How does a binder hold on to a set of helices where oily and acidic side chains lie close together? Covering the oily ones sheds water favorably, but covering an acid is costly unless something replaces its hydrogen bonds. That is the problem posed by an HCP-like protein from Diversispora epigaea, approached here with a 120-residue nanobody. All structures and binding outcomes below are computational predictions, not measured results.

The target, possibly one domain of the protein: MCYEDGIGTIKDEEKAFQWYLKSAEGGYSNAQFNLAVCYDNGIGTIKDEEKTFQWYLKSAEGGDIKGQCNLAICYDNGIGTIKDEEKAFQWYLKSAEGGILKDNTILPYVMIMGLEP

The starting nanobody: QVQLQESGGGLVQAGGSLRLSCAASGSIESIILAGWYRQAPGKQRELVAAISRYGFTGYANSVKGRFTISRDNAANTVYLQMNSLKPEDTAVYYCNVLVQVGRRDVDEYWGQGTQVTVSS

In silico complex, binder last:
């Protein structure tokens, strides 16, 4: 369609994935959140529900509010884990107590739209 | 698209009661979490109470035992019963909902806010 640089877009996703992977392994909870988003949506990698859950868990335990909300969604819907309504609520509550859930909760878009270092 | 309409705020003397209502428009059977936040002048907005679609509830320590959150799915409405009100409960109260729009997709909606003023 309007896709004259689609190859460049794919390469940007792979670069972003490798960047988030390095940062997430370094223990940064926001990078762990973004890495989980990559696995959830196949951004720079193949979709993987188990890794989605594992990296949201690490992000949430590190205090990232979006990670906590998305971990709750994983428990609520059985994404990479066995569905657990009570754990889902506990993590939803923790995310809510940590601040107002953002207008754009659960948008993988931040990684691409920002084109940020 | 969901819109939230709060009502039930107002002026009440300390020790009194108010019931806040938050009516949702549109299809809301998939409200995952509904809650009430409040913001007093010069303070950060804080969570007051939350209720899940499965009936789990949670409360801020400052309101536990005095406030009760409930929901009526047939009426698409969330309630906050506020008893034994204190001047410290004076704030603008906001309804907030998380709505599931797909297996992994959640949208968040806010009400416009309703003033609660507790006079001593």
């Amino acid at each position: 369609m309007c896709y004259e640089d689609g190859i460049g877009t794919i390469k940007d996703e792979e670069k972003a994935f490798q960047w988030y992977l390095k940062s997430a392994e370094g223990g940064y909870s926001n990078a762990q959140f973004n890495l989980a988003v990559c696995y959830d949506n196949g951004i720079g990698t193949i979709k993987d529900e188990e890794k989605t859950f594992q990296w949201y868990l690490k992000s949430a335990e590190g205090g990232d509010i979006k990670g906590q909300c998305n971990l709750a969604i994983c428990y609520d819907n059985g994404i990479g884990t066995i569905k657990d309504e009570e754990k889902a609520f506990q993590w939803y509550l923790k995310s809510a107590e940590g601040g107002i859930l953002k207008d754009n909760t659960i948008l993988p878009y931040v990684m691409i739209m920002g084109l940020e270092p | 698209q969901v819109q939230l309409q709060e009502s039930g705020g107002g002026l009440v003397q300390a020790g009194g009661s108010l019931r806040l209502s938050c009516a949702a428009s549109g299809s809301i059977e998939s409200i995952i979490l509904a809650g009430w936040y409040r913001q007093a002048p010069g303070k950060q907005r804080e969570l007051v109470a939350a209720i899940s679609r499965y009936g789990f509830t949670g409360y801020a320590n400052s309101v536990k035992g005095r406030f009760t959150i409930s929901r009526d799915n047939a009426a698409n409405t969330v309630y906050l019963q506020m008893n034994s009100l204190k001047p410290e409960d004076t704030a603008v109260y906001y309804c907030n909902v998380l709505v599931q729009v797909g297996r992994r997709d959640v949208d968040e909606y806010w009400g416009q806010g309703t003033q609660v003023t507790v006079s001593s």

Numbering is sequential along each chain, and CDR1 to CDR3 are the nanobody's binding loops. Each candidate makes substitutions in the baseline, the best design so far, and is compared with it. Because substitutions arrive together, explanations are inferences.

What happens on changing leucine 33 to phenylalanine and leucine 98 to isoleucine?

Result: The candidate ranks far lower. Both leucines rest against target Tyr92, with Leu33 in CDR1 also reaching Phe89. The model cannot place the variant reliably. Both replacements are hydrophobic, so shape may matter here as well as oiliness.

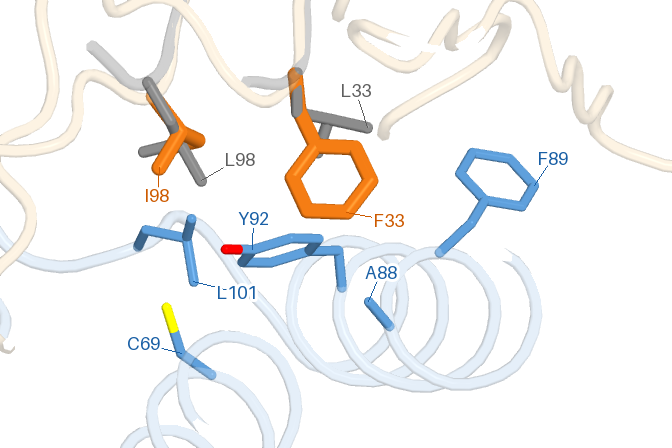
Leucine 33 to phenylalanine and leucine 98 to isoleucine, overlaid on the baseline pose near target Phe89 and Tyr92, with old side chains gray, new ones orange and target residues blue. The close-ups each come from a single predicted structure, whose polar contacts are dashed; a bond that most other predictions lack is treated as absent in the text.

What about arginine 104 to methionine with glutamate 108 to glutamine, both in CDR3?

Result: The pair is predicted to boost binding and becomes the baseline. Arg104 formed salt bridges with target Asp40 and Glu49, whereas methionine settles against target Tyr56, Asn70, Ile73, Cys74 and Ile79. Gln108 meets target Ile100, which glutamate only grazed. Burying nonpolar surface may outweigh both the salt bridges and a lost hydrogen bond from binder Gln100 to target Asn77.

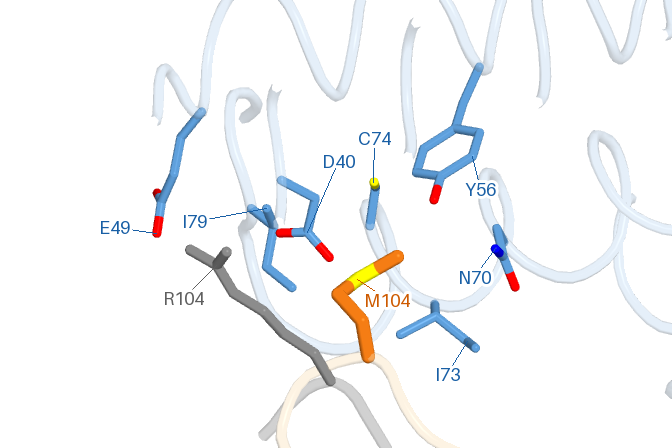
Arginine 104 to methionine, among target Asp40, Glu49, Tyr56, Ile73 and Ile79.

How do leucine 33 to arginine and valine 106 to threonine fare?

Result: The model finds this candidate much less likely to bind. Arg33 gives up leucine's contact with target Phe89 and only brushes Tyr92, while Thr106 loosens valine's hold on target Ile73. The binder moves, and both polar groups seem poorly matched to these nonpolar surfaces.

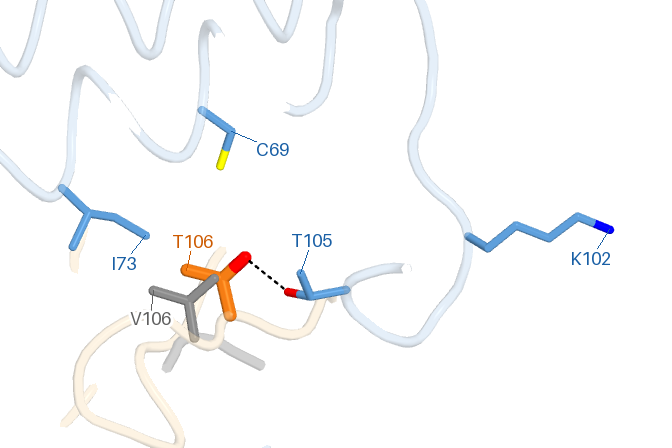
Valine 106 to threonine, beside target Cys69 and Ile73.

What follows from tyrosine 54 to phenylalanine, phenylalanine 56 to tyrosine and leucine 98 to threonine?

Result: The trio underperforms in silico. Without its hydroxyl, CDR2 residue 54 cannot hydrogen-bond to target Asp76. Thr98 loses the baseline's contact with target Leu101, and binder Val106 leaves target Ile73 as the pose adjusts. Binder Tyr56 keeps phenylalanine's partners, making it the least obvious cause.

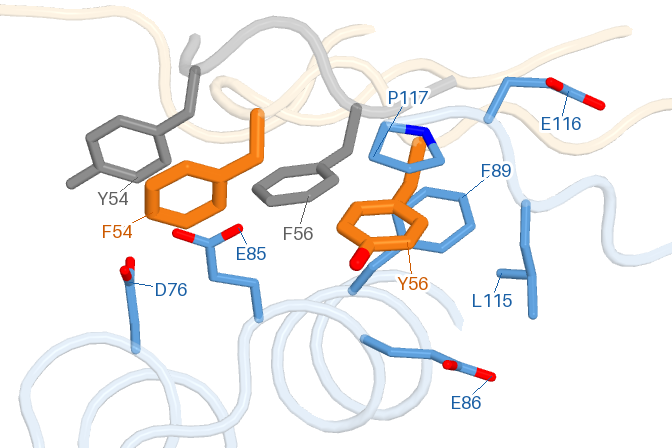
Phenylalanine 56 to tyrosine and tyrosine 54 to phenylalanine, near target Asp76, Glu85, Glu86 and Phe89.

What is the effect of serine 52 to arginine with tyrosine 54 to histidine?

Result: Predicted binding is greatly diminished. Like serine, Arg52 touches target Phe89, and it adds a salt bridge to Asp76. But the binder repositions, and His54 holds neither of tyrosine's target partners, Asp76 and Glu85. The long arginine may displace its neighbor from the acids.

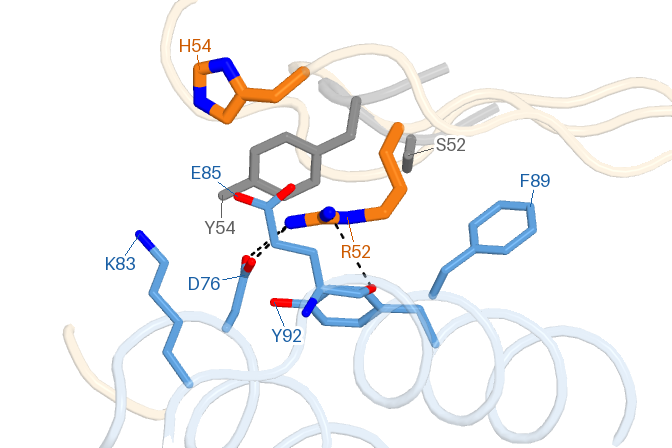
Serine 52 to arginine and tyrosine 54 to histidine, near target Asp76, Glu85 and Phe89.

How does the model judge isoleucine 32 to valine, leucine 33 to lysine and phenylalanine 56 to valine?

Result: It ranks them far lower. The original side chains cover target Phe89 and Tyr92, and no dependable complex emerges without them. Shrinking two and charging the third plausibly undermines that hydrophobic cover.

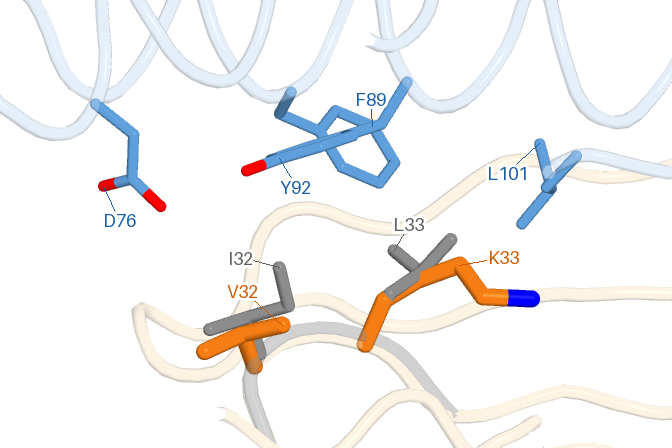
Leucine 33 to lysine and isoleucine 32 to valine, overlaid on the baseline pose near target Phe89 and Tyr92.

What comes of tyrosine 54 to tryptophan and leucine 98 to tyrosine?

Result: This pair is predicted to be damaging. Trp54 preserves the hydrogen bond to target Asp76 and the contact with Glu85, while residue 98 trades target Leu101 for Ala96. The binder shifts and its Arg103 leaves target Ile79, so the larger rings may disturb the overall fit.

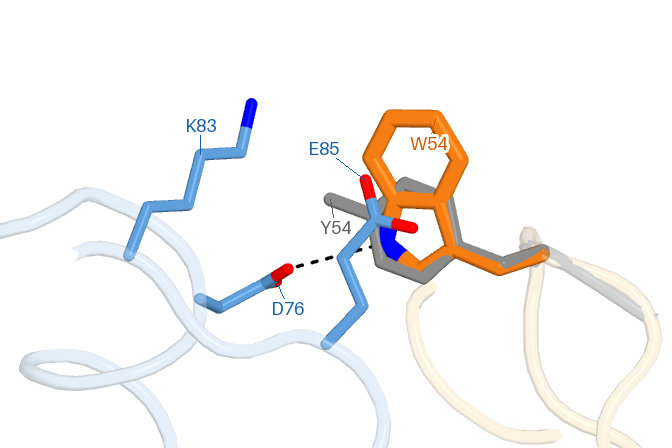
Tyrosine 54 to tryptophan near target Asp76 and Glu85, with the old binder overlaid on the new pose.

What if arginine 103 goes to lysine and glutamine 108 to isoleucine?

Result: The candidate ranks lower. Arg103 paired with target Glu49 and leaned on Ile79, while lysine pairs with Asp40 instead. Ile108, although oilier than glutamine, loses touch with target Ile100. Contacts gained elsewhere apparently do not compensate.

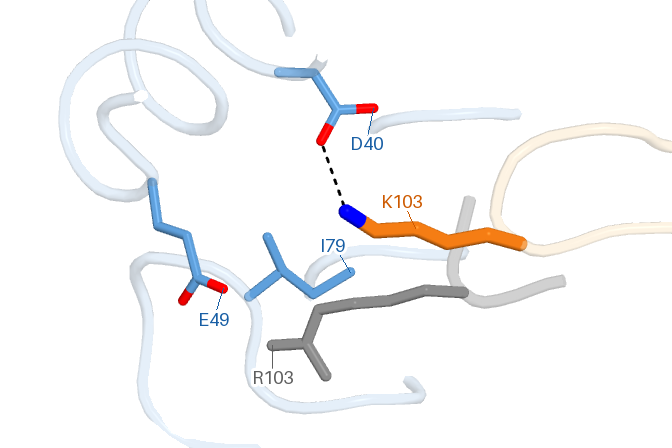
Arginine 103 to lysine, near target Asp40, Glu49 and Ile79.

How do leucine 33 to serine, arginine 53 to asparagine and methionine 104 to arginine perform?

Result: They underperform badly in silico, and the model settles on no trustworthy arrangement. The candidate sacrifices leucine's cover of the target's aromatic rings, Arg53's salt bridge to target Asp76 and methionine's fit around target Ile73. Any of these losses could contribute.

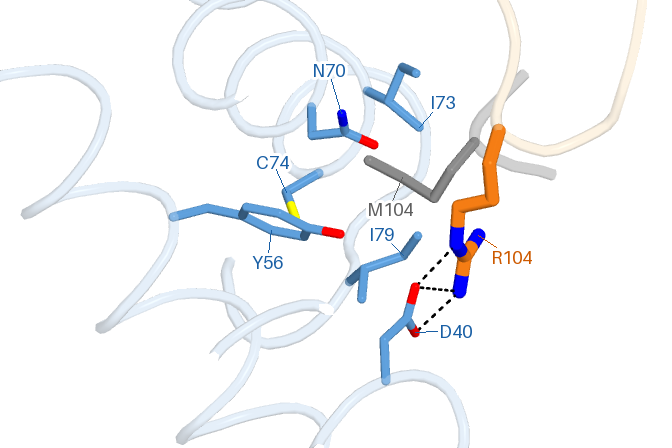
Methionine 104 to arginine, near target Asp40, Tyr56, Ile73 and Ile79.

What about leucine 33 to tyrosine, serine 52 to tyrosine and arginine 53 to serine?

Result: Binding is far less likely, by the model. Tyr33 extends to target Leu93 and Ala96, and Tyr52 hydrogen-bonds to target Asp76. However, the binder shifts, and residues 53 and 54 both lose their bonds to Asp76. The bulky rings may win local contacts at their neighbors' expense.

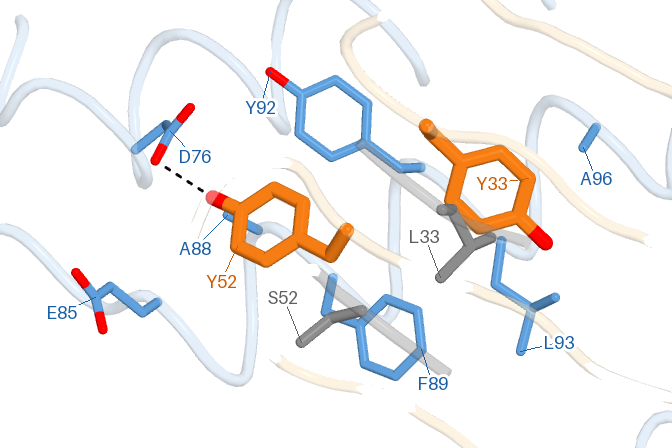
Leucine 33 to tyrosine and serine 52 to tyrosine, near target Asp76, Phe89, Tyr92 and Leu93.

Where do methionine 104 to isoleucine and glutamine 108 to tyrosine lead?

Result: They are predicted to diminish binding. Ile104 retains target Asn70 and Ile73 but misses Tyr56, Cys74 and Ile79, suggesting that it lacks methionine's reach. In the altered pose, Tyr108 leaves target Ile100 and makes only glancing contacts.

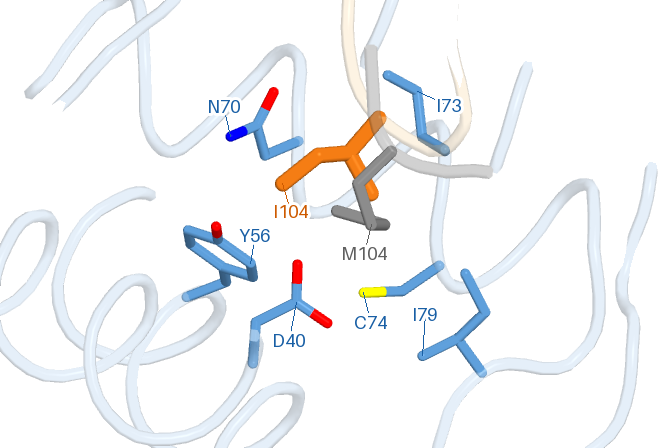
Methionine 104 to isoleucine, near target Tyr56, Asn70, Ile73 and Ile79.

What happens with serine 52 to aspartate, glycine 58 to proline and arginine 103 to threonine?

Result: The candidate ranks far lower. It docks differently, with Pro58 against target Phe89, Asp52 scarcely reaching that ring, and Thr103 lacking arginine's salt bridge to target Glu49. Adding a negative charge and removing a positive one probably suits this acidic surface poorly.

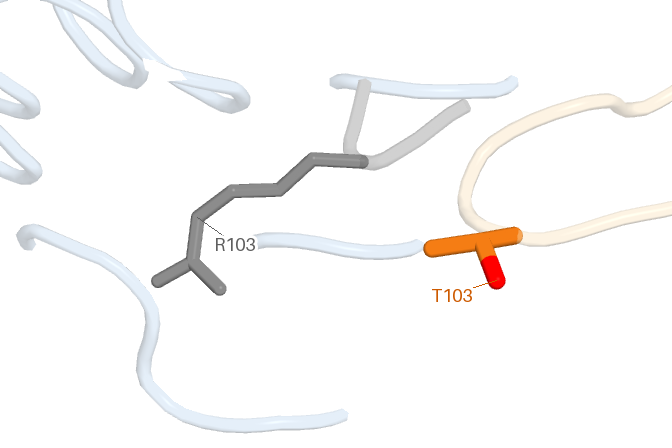
Arginine 103 to threonine, with the old binder overlaid on the new pose and no target residue near enough to draw.

How do isoleucine 32 to asparagine, tyrosine 54 to histidine and valine 106 to isoleucine fare?

Result: The combination outperforms in silico and becomes the baseline. Asn32 stays against target Tyr92 and adds a hydrogen bond to it. His54 bonds to target Glu85 as well as Asp76, and the longer Ile106 spans target Cys69 and Ile73. The binder resettles, with Gln108 bonding to the backbone of target Ala96, although Arg103 loses its salt bridge. His54 made no lasting contact alongside Arg52, so its value seems to depend on its neighbors.

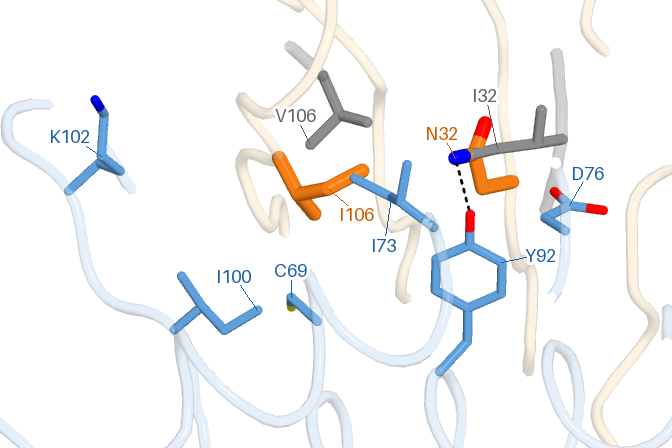
Valine 106 to isoleucine and isoleucine 32 to asparagine, near target Cys69, Ile73 and Tyr92.

What follows from isoleucine 51 to leucine, serine 52 to lysine and isoleucine 106 to phenylalanine?

Result: The set is predicted to be severely damaging. Residue 51 remains peripheral, Phe106 adds target Tyr92 to its contacts, and Lys52 forms a salt bridge with target Asp76. Yet the binder moves and His54 loses both target acids. As with arginine, a long cation at 52 seems to compete with residue 54.

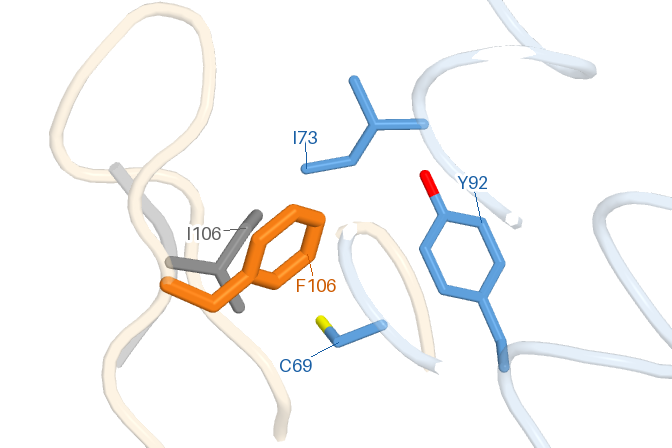
Isoleucine 106 to phenylalanine near target Cys69, Ile73 and Tyr92, with the old binder overlaid on the new pose.

What is the effect of asparagine 32 to glycine, alanine 50 to tryptophan and phenylalanine 56 to leucine?

Result: Predicted binding falls sharply. Gly32 forfeits the hydrogen bond to target Tyr92, and Leu56 abandons target Glu85 and Glu86. Trp50 spreads from target Phe89 across Tyr92, Leu93 and Ala96, apparently crowding out binder Leu33, which loses Phe89 and Leu93.

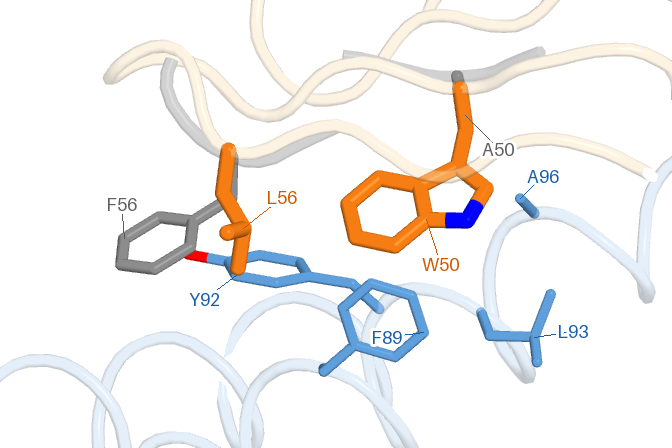
Alanine 50 to tryptophan and phenylalanine 56 to leucine near target Phe89, Tyr92, Leu93 and Ala96, with the old binder overlaid on the new pose.

How does the model judge phenylalanine 56 to tyrosine with methionine 104 to phenylalanine?

Result: The pair is predicted to be tolerated, ranking about level, and the baseline stays. Binder Tyr56 keeps the same partners. Phe104 retains methionine's contacts and adds target Asp40, Thr52, Cys74 and Ile79, while binder Arg103 regains target Glu49. This patch seems to accept a ring, but the extra contacts bring no clear gain.

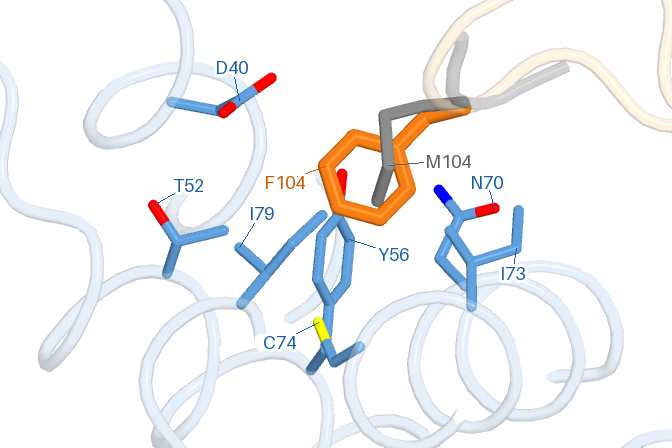
Methionine 104 to phenylalanine, among target Asp40, Thr52, Tyr56, Ile73 and Ile79.

What comes of arginine 53 to histidine with phenylalanine 56 to tyrosine?

Result: The pair is predicted to be advantageous and becomes the baseline. His53 replaces the salt bridge to target Asp76 with a hydrogen bond, and binder Tyr56 still lies against target Glu85, Glu86 and Phe89. Histidine has less flexibility to lose on binding than arginine, but the contacts alone do not explain the gain.

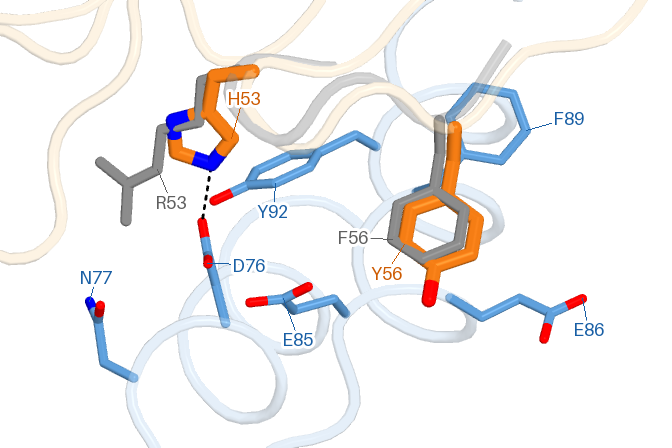
Phenylalanine 56 to tyrosine and arginine 53 to histidine, near target Asp76, Glu85, Glu86 and Phe89.

What if leucine 33 goes to glutamate and aspartate 105 to arginine?

Result: The candidate ranks far lower, with no reliable placement on the target. Asp105 only skimmed target Ile73, whereas Leu33 sat against target Phe89, Tyr92 and Leu93. Putting a carboxylate in that oily spot is the likelier problem.

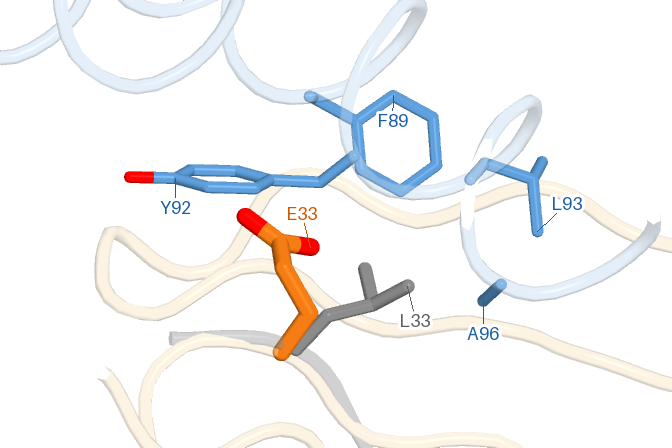
Leucine 33 to glutamate, overlaid on the baseline pose near target Phe89, Tyr92 and Leu93.

The best design overall is therefore the baseline that gained His53 and Tyr56, and it also carries Asn32, His54, Met104, Ile106 and Gln108. It ranks far higher than the starting nanobody, with a confidently predicted interface.

Its sequence: QVQLQESGGGLVQAGGSLRLSCAASGSIESINLAGWYRQAPGKQRELVAAISHHGYTGYANSVKGRFTISRDNAANTVYLQMNSLKPEDTAVYYCNVLVQVGRMDIDQYWGQGTQVTVSS

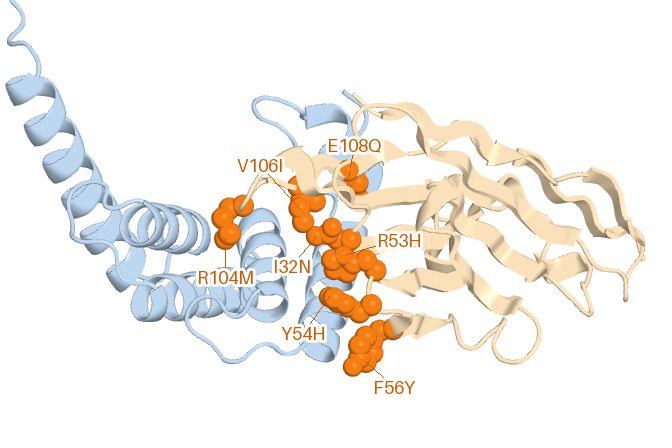
The whole final complex, with the target pale blue, the binder pale orange and side chains that differ from the start as orange spheres.

What does this target want from a binder? The predictions favor well-fitted cover over two largely nonpolar patches. At target Phe89, Tyr92 and Leu93, that means leucines at binder positions 33 and 98, small residues at 50 and 52, an aromatic ring at 56, and Asn32 hydrogen-bonding to Tyr92. Around target Ile73, it means a far-reaching hydrophobic residue at 104, methionine or phenylalanine, and isoleucine at 106.

Beside these patches, the predictions favor polar partners. Binder His53 and His54 hydrogen-bond to target Asp76, with His54 also engaging Glu85, and binder Gln108 bonds to the backbone of target Ala96 and Ile100. Binder Arg103 and Asp107 complete the final interface with salt bridges to target Asp40 and Lys102, respectively.

The model's rankings argue against replacing Leu33 or Ser52, since every candidate that did so ranks far lower, though always with other substitutions present. They also discourage replacing Leu98, Arg103 or Gln108. Above all, they caution against adding a salt bridge or a large ring that costs neighboring residues their contacts.